# Editing a minibinder against chorismate mutase I

The target is chorismate mutase I from Bacillota, possibly a single domain of it: MNELEQHREEIDKIDQQLTRLFEERLEKVQKVGEYKKAHDLPIFDADREDAVISKNVERLSNPAFKQEIEDFYRSLMGITKASQEKLMDQDKV

Starting binder: QDLNSPAGLKRKPTRNQINRAMLIIGRKAQSPAQREVIKEVQRALGGGEGPYSNVTVKDLKDLLDALKAADPSFTDDDAAEVLAAVR

Modelled complex:
């Protein structure tokens, strides 16, 4: 196995974990959205989103990745906001 | 519904409609200046955990105008999508 194939295999193992964690995170985000809908609470919270980004920047062991983790969480929360928009389409008719 | 009429501007969309409008805004208004406008508005409405119980169509239009003024990345088409959610 050459060095490229070794790195790709290691990335594939990481991707299995990322996919599992993404599904778990999305399920929790959906439950939060359902709770907030049922209690007439605002779902989108810009201060909370900034807090999530700041918290995960602090978790980095390699500070060179600060911009990448910020971009990652911004994209991730954009995806989950789009998923939560679908919850609002489930209004009683 | 004419959202531009005096009666239309005073209408209070449902909490679900406002939540959907704000989710669209949060997805589309990503510049630092736009995010600051959003945070100021949300804090004025009781923070991100308070209800949107007194938001009118006019309040939403004022927010959309402020977002366009803060950064041109939020377009007239983006604003139209938000307003469609509260029709």
């Amino acid at each position: 196995m050459n060095e490229l194939e070794q790195h790709r295999e290691e990335i594939d193992k990481i991707d299995q974990q990322l996919t599992r964690l993404f599904e778990e995170r999305l399920e929790k985000v959906q439950k939060v959205g359902e709770y907030k809908k049922a209690h007439d609470l605002p779902i989108f919270d810009a201060d909370r989103e900034d807090a999530v980004i700041s918290k995960n920047v602090e978790r980095l062991s390699n500070p060179a990745f600060k911009q990448e983790i910020e971009d990652f969480y911004r994209s991730l929360m954009g995806i989950t906001k789009a998923s939560q928009e679908k919850l609002m389409d489930q209004d009683k008719v | 519904q004419d959202l531009n009429s005096p009666a239309g501007l005073k209408r209070k969309p449902t909490r679900n409609q406002i939540n959907r409008a704000m989710l669209i805004i949060g997805r589309k208004a990503q510049s630092p200046a736009q995010r600051e406008v959003i945070k100021e508005v949300q804090r004025a409405l009781g923070g991100g955990e308070g209800p949107y119980s007194n938001v009118t169509v006019k309040d939403l239009k004022d927010l959309l105008d402020a977002l366009k003024a803060a950064d041109p990345s939020f377009t007239d088409d983006d604003a139209a999508e938000v307003l469609a959610a509260v029709r």

All complexes here are modeled, and the binding outcomes drawn from them are predictions, not measurements.

## 1. p.Gly26Ala

Once p.Gly26Ala is introduced, the predicted interaction with the target stays about the same. In binder helix 2, Gly26 only grazes target Phe44 and Lys81, whereas alanine's methyl group rests against both. Binder Arg35 gains a salt bridge to target Asp50, but other contacts lapse, including that of binder Leu23 with target Phe44. Gains and losses may cancel. The starting design remains the incumbent.

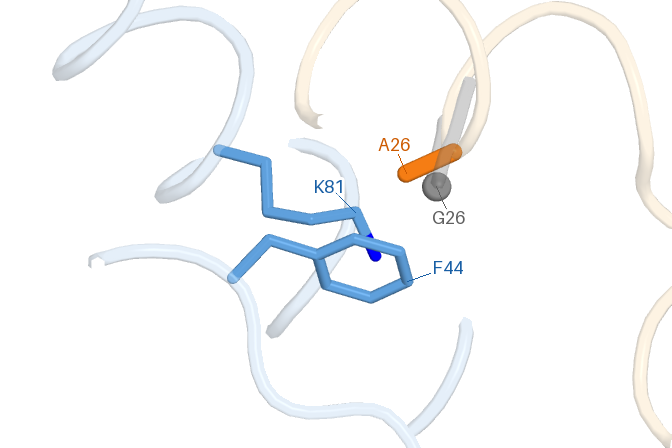
p.Gly26Ala beside target Phe44 and Lys81, with the old residue in gray, the new in orange and the target's in blue. These views use one predicted model apiece and draw its polar contacts as dashes; the discussion ignores those that don't recur across predictions.

## 2. p.Gly48Ala

Given p.Gly48Ala, binding is expected to be essentially unaltered. This binder loop glycine brushes target Pro42, and alanine finds no lasting partner, so the added methyl seems to offer the interface nothing. The edit is dropped.

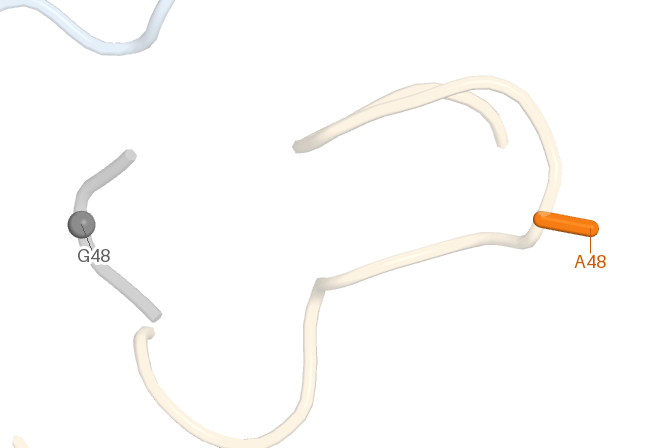
p.Gly48Ala, with the old binder overlaid on the new pose and no target residue near enough to draw.

## 3. p.Lys39Arg

All told, the p.Lys39Arg mutant is predicted to bind much as the incumbent does. In binder helix 3, arginine keeps lysine's salt bridge to target Asp50 and its contact with Asp47, while letting go of Ala46. Either positive side chain appears to suit this acidic patch. Lysine stays.

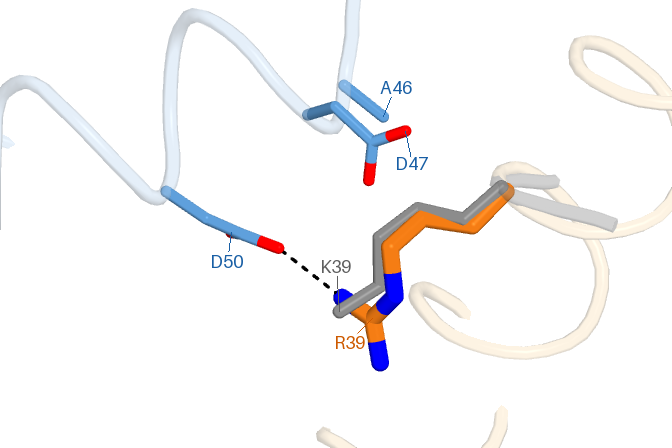
p.Lys39Arg with target Ala46, Asp47 and Asp50.

## 4. p.Asn19Leu + p.Lys39Asp

Following p.Asn19Leu + p.Lys39Asp, the modeled complex shows severely impaired binding. The mutant cannot be placed reliably, so only the old contacts offer clues. Asn19, in binder helix 2, hydrogen-bonds to the backbone of target Leu41 and Ile43, which a leucine side chain cannot do. In helix 3, aspartate puts a negative charge where binder Lys39 pairs with target Asp50. Either change could be responsible, and neither is kept.

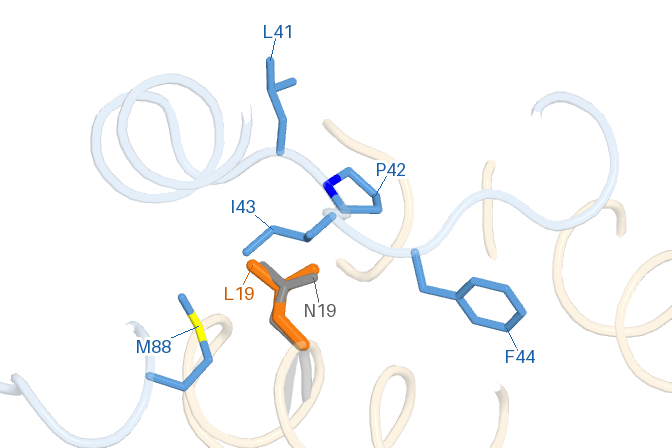
p.Asn19Leu, with the mutant laid onto the earlier design's pose beside target Leu41, Pro42, Ile43, Phe44 and Met88.

## 5. p.Tyr52Glu

Once p.Tyr52Glu is introduced, the computed interaction persists largely unaltered. The binder's loop tyrosine lies against target Pro42, while glutamate makes no stable contact. Binder Arg15 gains a hydrogen bond to the backbone of target Asp40, and binder Pro51 settles against the same residue, perhaps making up for the missing ring. The incumbent stands.

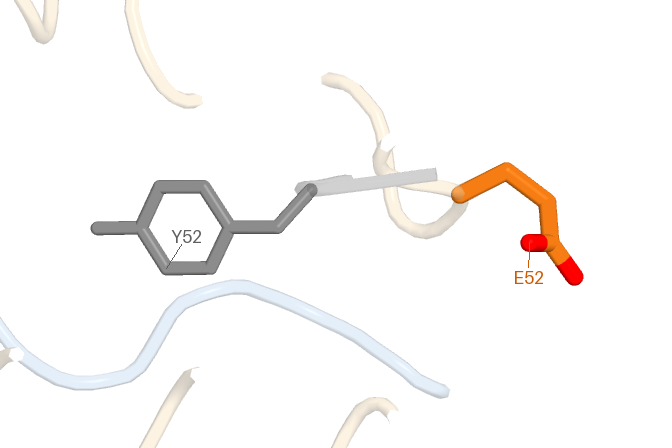
p.Tyr52Glu, with the old binder superimposed on the new pose and no target residue within drawing range.

## 6. p.Tyr52Ile + p.Ser73Asp

Given p.Tyr52Ile + p.Ser73Asp, binding is expected to improve. Where tyrosine meets only target Pro42, binder Ile52 lies along Asp40, Leu41 and Pro42, and its backbone hydrogen-bonds to Asp40, including a main-chain pairing. Neighboring binder Ser53 also bonds to target Asp40. A β-branched side chain may favor the extended backbone that such pairing needs. Binder position 73, also in a loop, has no lasting contact before or after. The contacts point to isoleucine, but the edits are not tested apart. Both enter the new incumbent.

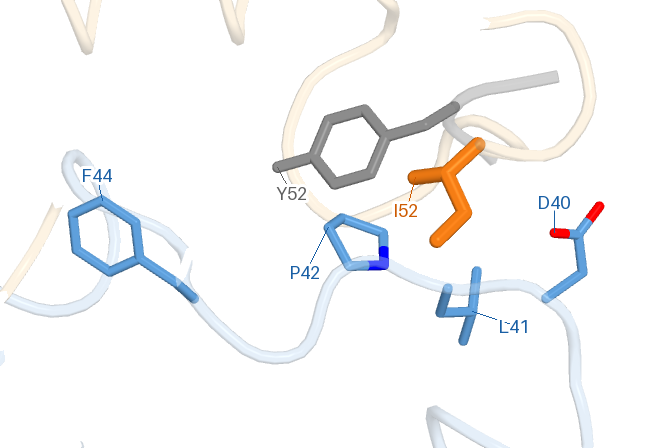
p.Tyr52Ile with target Asp40, Leu41, Pro42 and Phe44.

## 7. p.Arg20Met + p.Arg43Val

All told, the p.Arg20Met + p.Arg43Val mutant is predicted to bind more weakly. In binder helix 2, Met20 still lies against target Met88 and Asp89 and adds Glu85, but lacks arginine's salt bridge to Asp89. In helix 3, Val43 gives up the bridge to target Asp47, and nearby binder Lys39 loses some packing. Removing positive charges opposite acidic residues is the likely cost, though each edit's share is unknown. Both are discarded.

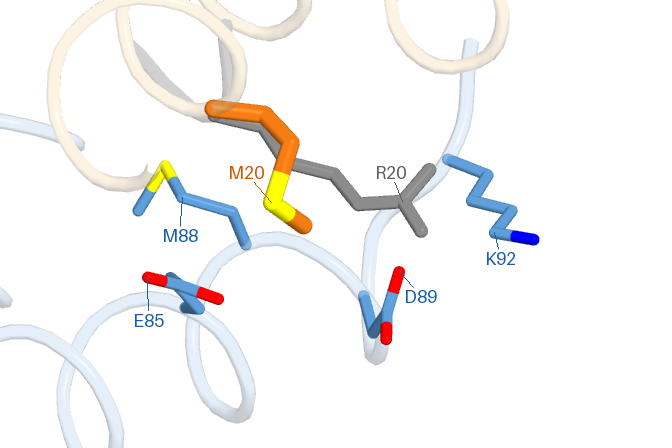
p.Arg20Met with target Glu85, Met88, Asp89 and Lys92.

## 8. p.Met22Trp

Following p.Met22Trp, the modeled complex shows impaired binding. Both side chains reach target Phe44 from binder helix 2, but with tryptophan present, binder Leu23 loses that ring and binder Asn16 loses its hydrogen bond to target Asp91. The same contacts lapse harmlessly in mutant 1, so the problem may instead be a rigid indole crowding a space that suits flexible methionine. Methionine stays.

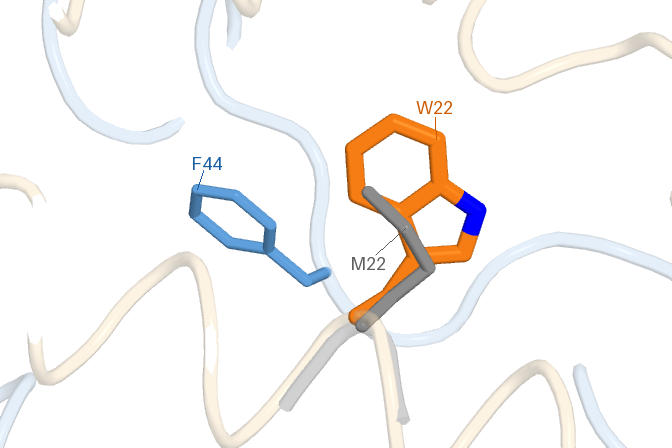
p.Met22Trp with target Phe44.

## 9. p.Leu23Val + p.Ile52Thr

Once p.Leu23Val + p.Ile52Thr is introduced, the predicted interaction weakens sharply. No trustworthy arrangement of the complex emerges. In the incumbent, Leu23 of helix 2 spans target Ile43, Phe44, Lys81, Gln84 and Glu85, and valine may be too short for that site. Threonine keeps the branching of binder Ile52 but brings a hydroxyl to a position facing target Leu41 and Pro42. The effects cannot be separated, and the incumbent holds.

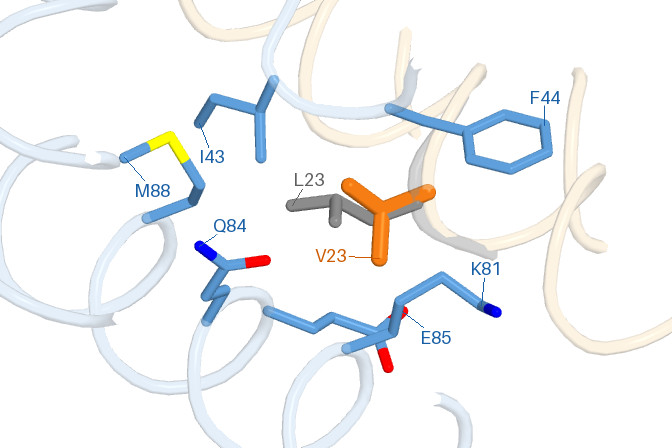
p.Leu23Val with target Ile43, Phe44, Lys81, Gln84, Glu85 and Met88.

## 10. p.Leu23Phe

Given p.Leu23Phe, binding is expected to be greatly diminished. This edit alone leaves the binder's placement uncertain. Leucine fits between the target loop bearing Ile43 and Phe44 and the helix bearing Lys81 to Glu85. Since phenylalanine is also hydrophobic, the site probably selects for size and shape. Leucine is retained.

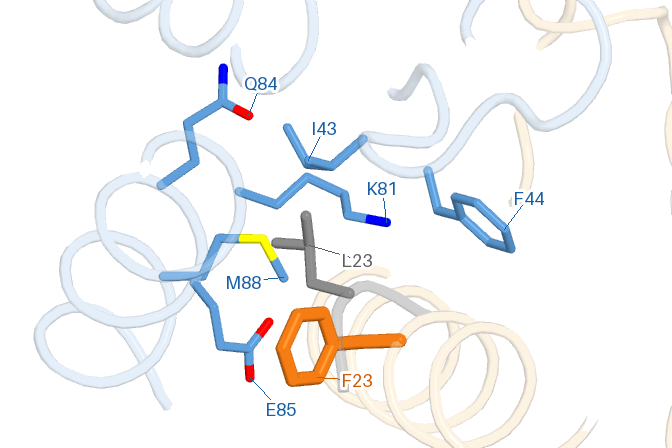
p.Leu23Phe with target Ile43, Phe44, Lys81, Gln84, Glu85 and Met88.

## 11. p.Arg43Met

All told, the p.Arg43Met mutant is computed to bind more weakly. Arginine in binder helix 3 forms a salt bridge with target Asp47, which methionine only skims. Methionine is long but neutral, so charge seems to be what matters, consistent with the valine in mutant 7. Binder Asn16 also loses its bond to target Asp91. The edit is dropped.

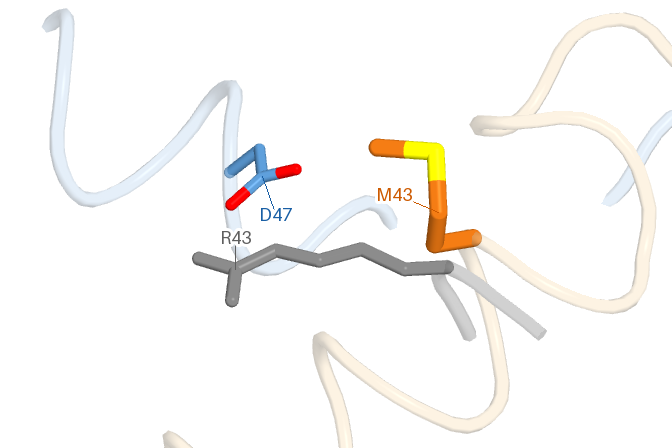
p.Arg43Met with target Asp47.

## 12. p.Ile38Val

Following p.Ile38Val, the complex shows weaker predicted binding. Valine in binder helix 3 still touches target Phe44, as isoleucine does. Binder Gln42 now meets that ring too, while binder Arg27 loses contact with target Ala82. The smaller side chain plausibly fills the space around the ring less snugly. The incumbent keeps isoleucine.

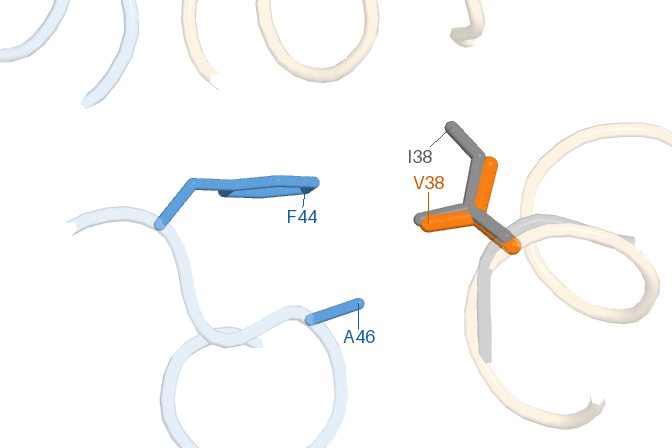
p.Ile38Val with target Phe44 and Ala46.

## 13. p.Arg15Ala

Once p.Arg15Ala is introduced, the predicted interaction strengthens. Alanine in binder helix 2 touches target Asp40, as arginine does. Binder Asn16 trades its bond to target Asp91 for contact with Lys92, and target Asp40 loses packing from binder Ile52 and a hydrogen bond from binder Ser53. These contacts do not explain the gain. The mutant becomes the incumbent.

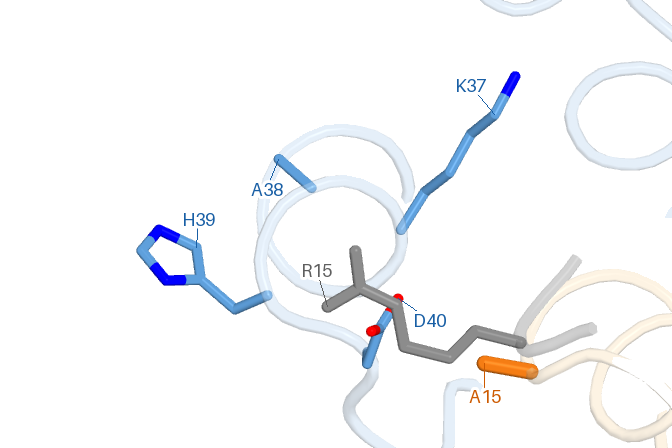
p.Arg15Ala with target Lys37, Ala38, His39 and Asp40.

## 14. p.Met22Trp

Given p.Met22Trp, now alongside binder Ala15, binding is expected to be greatly diminished. Tryptophan again keeps methionine's contact with target Phe44 while binder Leu23 loses its own. Binder Ala15 and Asn16 also come away from target Asp40 and Lys92, respectively, although binder Ile52 regains packing with Asp40. The bulky ring may disturb how helix 2 sits. The edit is not kept.

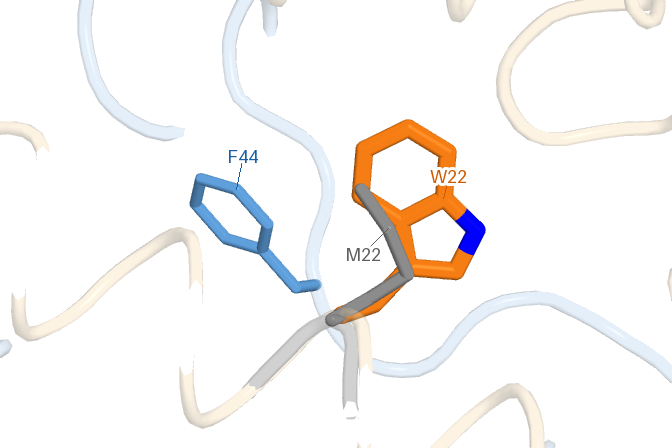
p.Met22Trp beside target Phe44.

## 15. p.Met22Trp + p.Ile52Leu

All told, the p.Met22Trp + p.Ile52Leu mutant is predicted to bind far more weakly. In the binder loop, Leu52 preserves the main-chain bond to target Asp40 and lies along Asp40, Leu41 and Pro42. Binder Trp22 touches target Phe44, binder Leu23 again loses it, and binder Asn19 parts from target Met88. Tryptophan alone gives a large drop in mutant 14, so leucine need not be harmful, but it provides no rescue. Neither edit is carried forward.

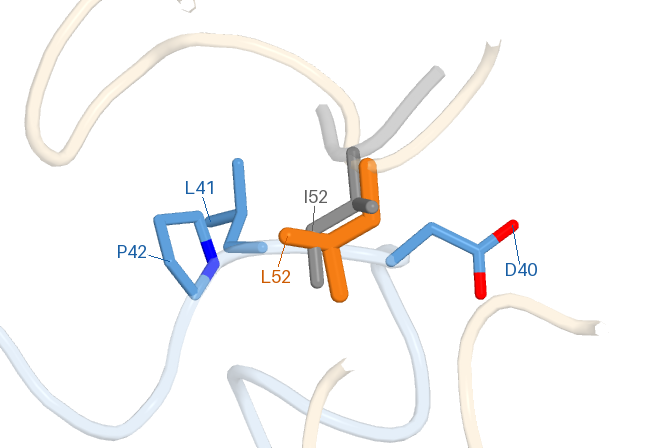
p.Ile52Leu with target Asp40, Leu41 and Pro42.

## 16. p.Gly50Ala

Following p.Gly50Ala, the modeled complex shows improved binding. Glycine and alanine alike only graze target Leu41 and Pro42 from the binder loop. Adjacent binder Pro51 now rests on target Leu41, while binder Asn16 and Ile24 lose contact with target Lys92 and Glu85, respectively. The benefit may be indirect, since replacing glycine restricts the backbone and could steady the loop. Alanine joins the incumbent.

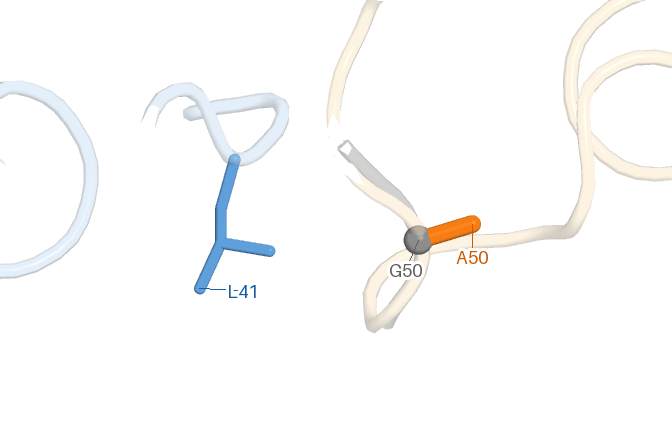
p.Gly50Ala with target Leu41.

## 17. p.Gln34Glu + p.Gly48Pro

Once p.Gln34Glu + p.Gly48Pro is introduced, the computed interaction strengthens. Position 34, in binder helix 3, has no stable target partner either way, and the loop proline, like glycine, only skims target Leu41, Pro42 and Asp45. Binder Ser53 gains backbone and side-chain hydrogen bonds to target Asp40, while binder Ala15, Asn19 and Pro51 shed some packing. Proline may stiffen the loop in a useful shape, but a contribution from glutamate cannot be excluded. Both edits pass into the incumbent.

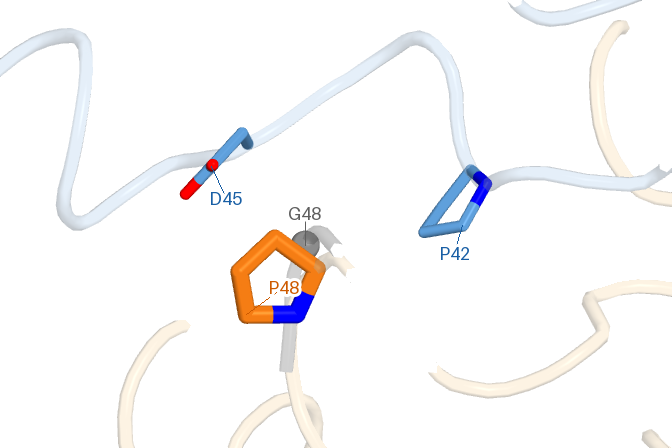
p.Gly48Pro with target Pro42 and Asp45.

## 18. p.Pro48Arg

Given p.Pro48Arg, binding is expected to be diminished. Arginine turns the binder loop's glancing contact with target Asp45 into packing and a salt bridge, and binder Ala15 regains target Asp40, but binder Ser53 loses its hydrogen bonds there. Proline's backbone restraint may be worth more than the new charge pair. Proline stays.

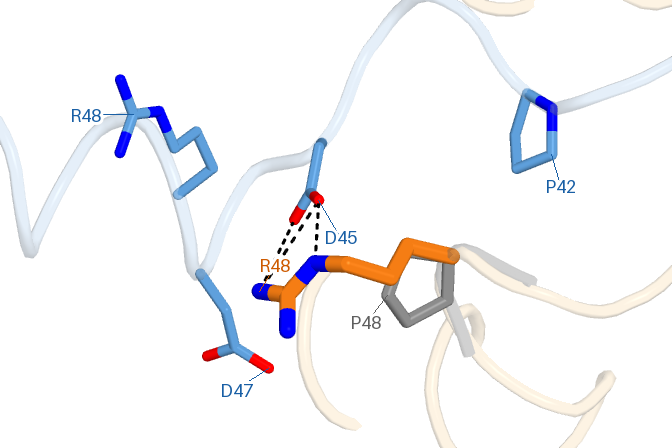
Binder edit p.Pro48Arg with target Pro42, Asp45, Asp47 and the target's own Arg48.

## 19. p.Ala50Thr

All told, the p.Ala50Thr mutant is predicted to bind about as well as the incumbent. Like alanine, the loop threonine only brushes target Leu41 and Pro42. Binder Ile52 loses packing and Ser53 loses hydrogen bonds with target Asp40, while binder Ala15, Asn16 and Asn19 pick up target Asp40, Lys37 and Pro42, respectively. The exchange seems even, and either residue could restrain the loop more than glycine does. The incumbent is unchanged.

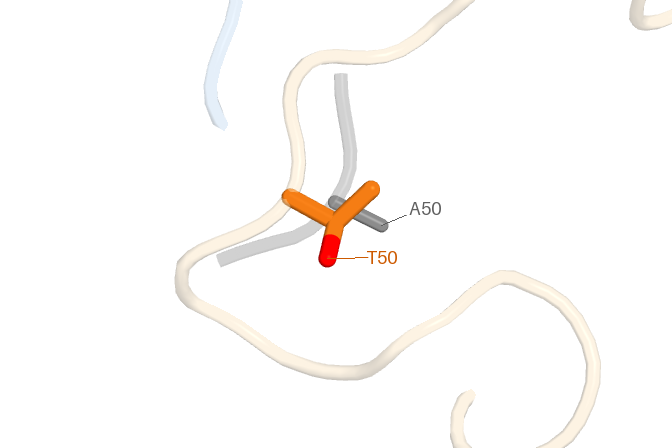
p.Ala50Thr, with no target residue close enough to show.

## The best design and what the target favors

The overall best is mutant 17: QDLNSPAGLKRKPTANQINRAMLIIGRKAQSPAEREVIKEVQRALGGPEAPISNVTVKDLKDLLDALKAADPDFTDDDAAEVLAAVR

It carries p.Arg15Ala + p.Gln34Glu + p.Gly48Pro + p.Gly50Ala + p.Tyr52Ile + p.Ser73Asp. Its predicted binding is far better than that of the starting design, and its interface is modeled with confidence.

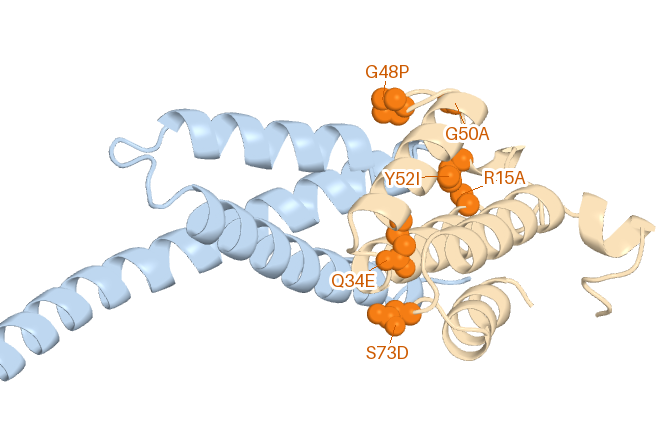
The whole final complex, with the target in pale blue, the binder in pale orange and the side chains that differ from the start as orange spheres.

The predictions favor closely fitted, nonaromatic hydrophobic side chains around target Phe44, supplied by binder Met22, Leu23 and Ile38. Tryptophan at 22, phenylalanine at 23 and valine at 38 each lower predicted binding and are best avoided. Beside this core, the amides of binder Asn19 and Gln42 hydrogen-bond to the target backbone between Leu41 and Ala46. They look worth preserving, although neither is tested alone.

Around the core, the predictions favor positive charges facing the target's acids. Binder Arg20, Arg27, Arg35, Lys39 and Arg43 pair with target Asp89, Glu85, Glu49, Asp50 and Asp47, respectively. The case against removing a charge is clearest at binder position 43, while position 39 accepts lysine or arginine. Arginine does not help everywhere, as alanine is preferred at binder position 15 and proline at 48.

Opposite target Asp40 to Pro42, the predictions favor a binder loop with less glycine: alanine or threonine at 50, proline at 48, and isoleucine at 52, whose backbone pairs with target Asp40. The proline and isoleucine each arrive with a second edit, so their individual gains are less certain. Overall, the modeled target favors a binder that keeps its hydrophobic fit and helical salt bridges while presenting a more restrained loop at the edge of the interface.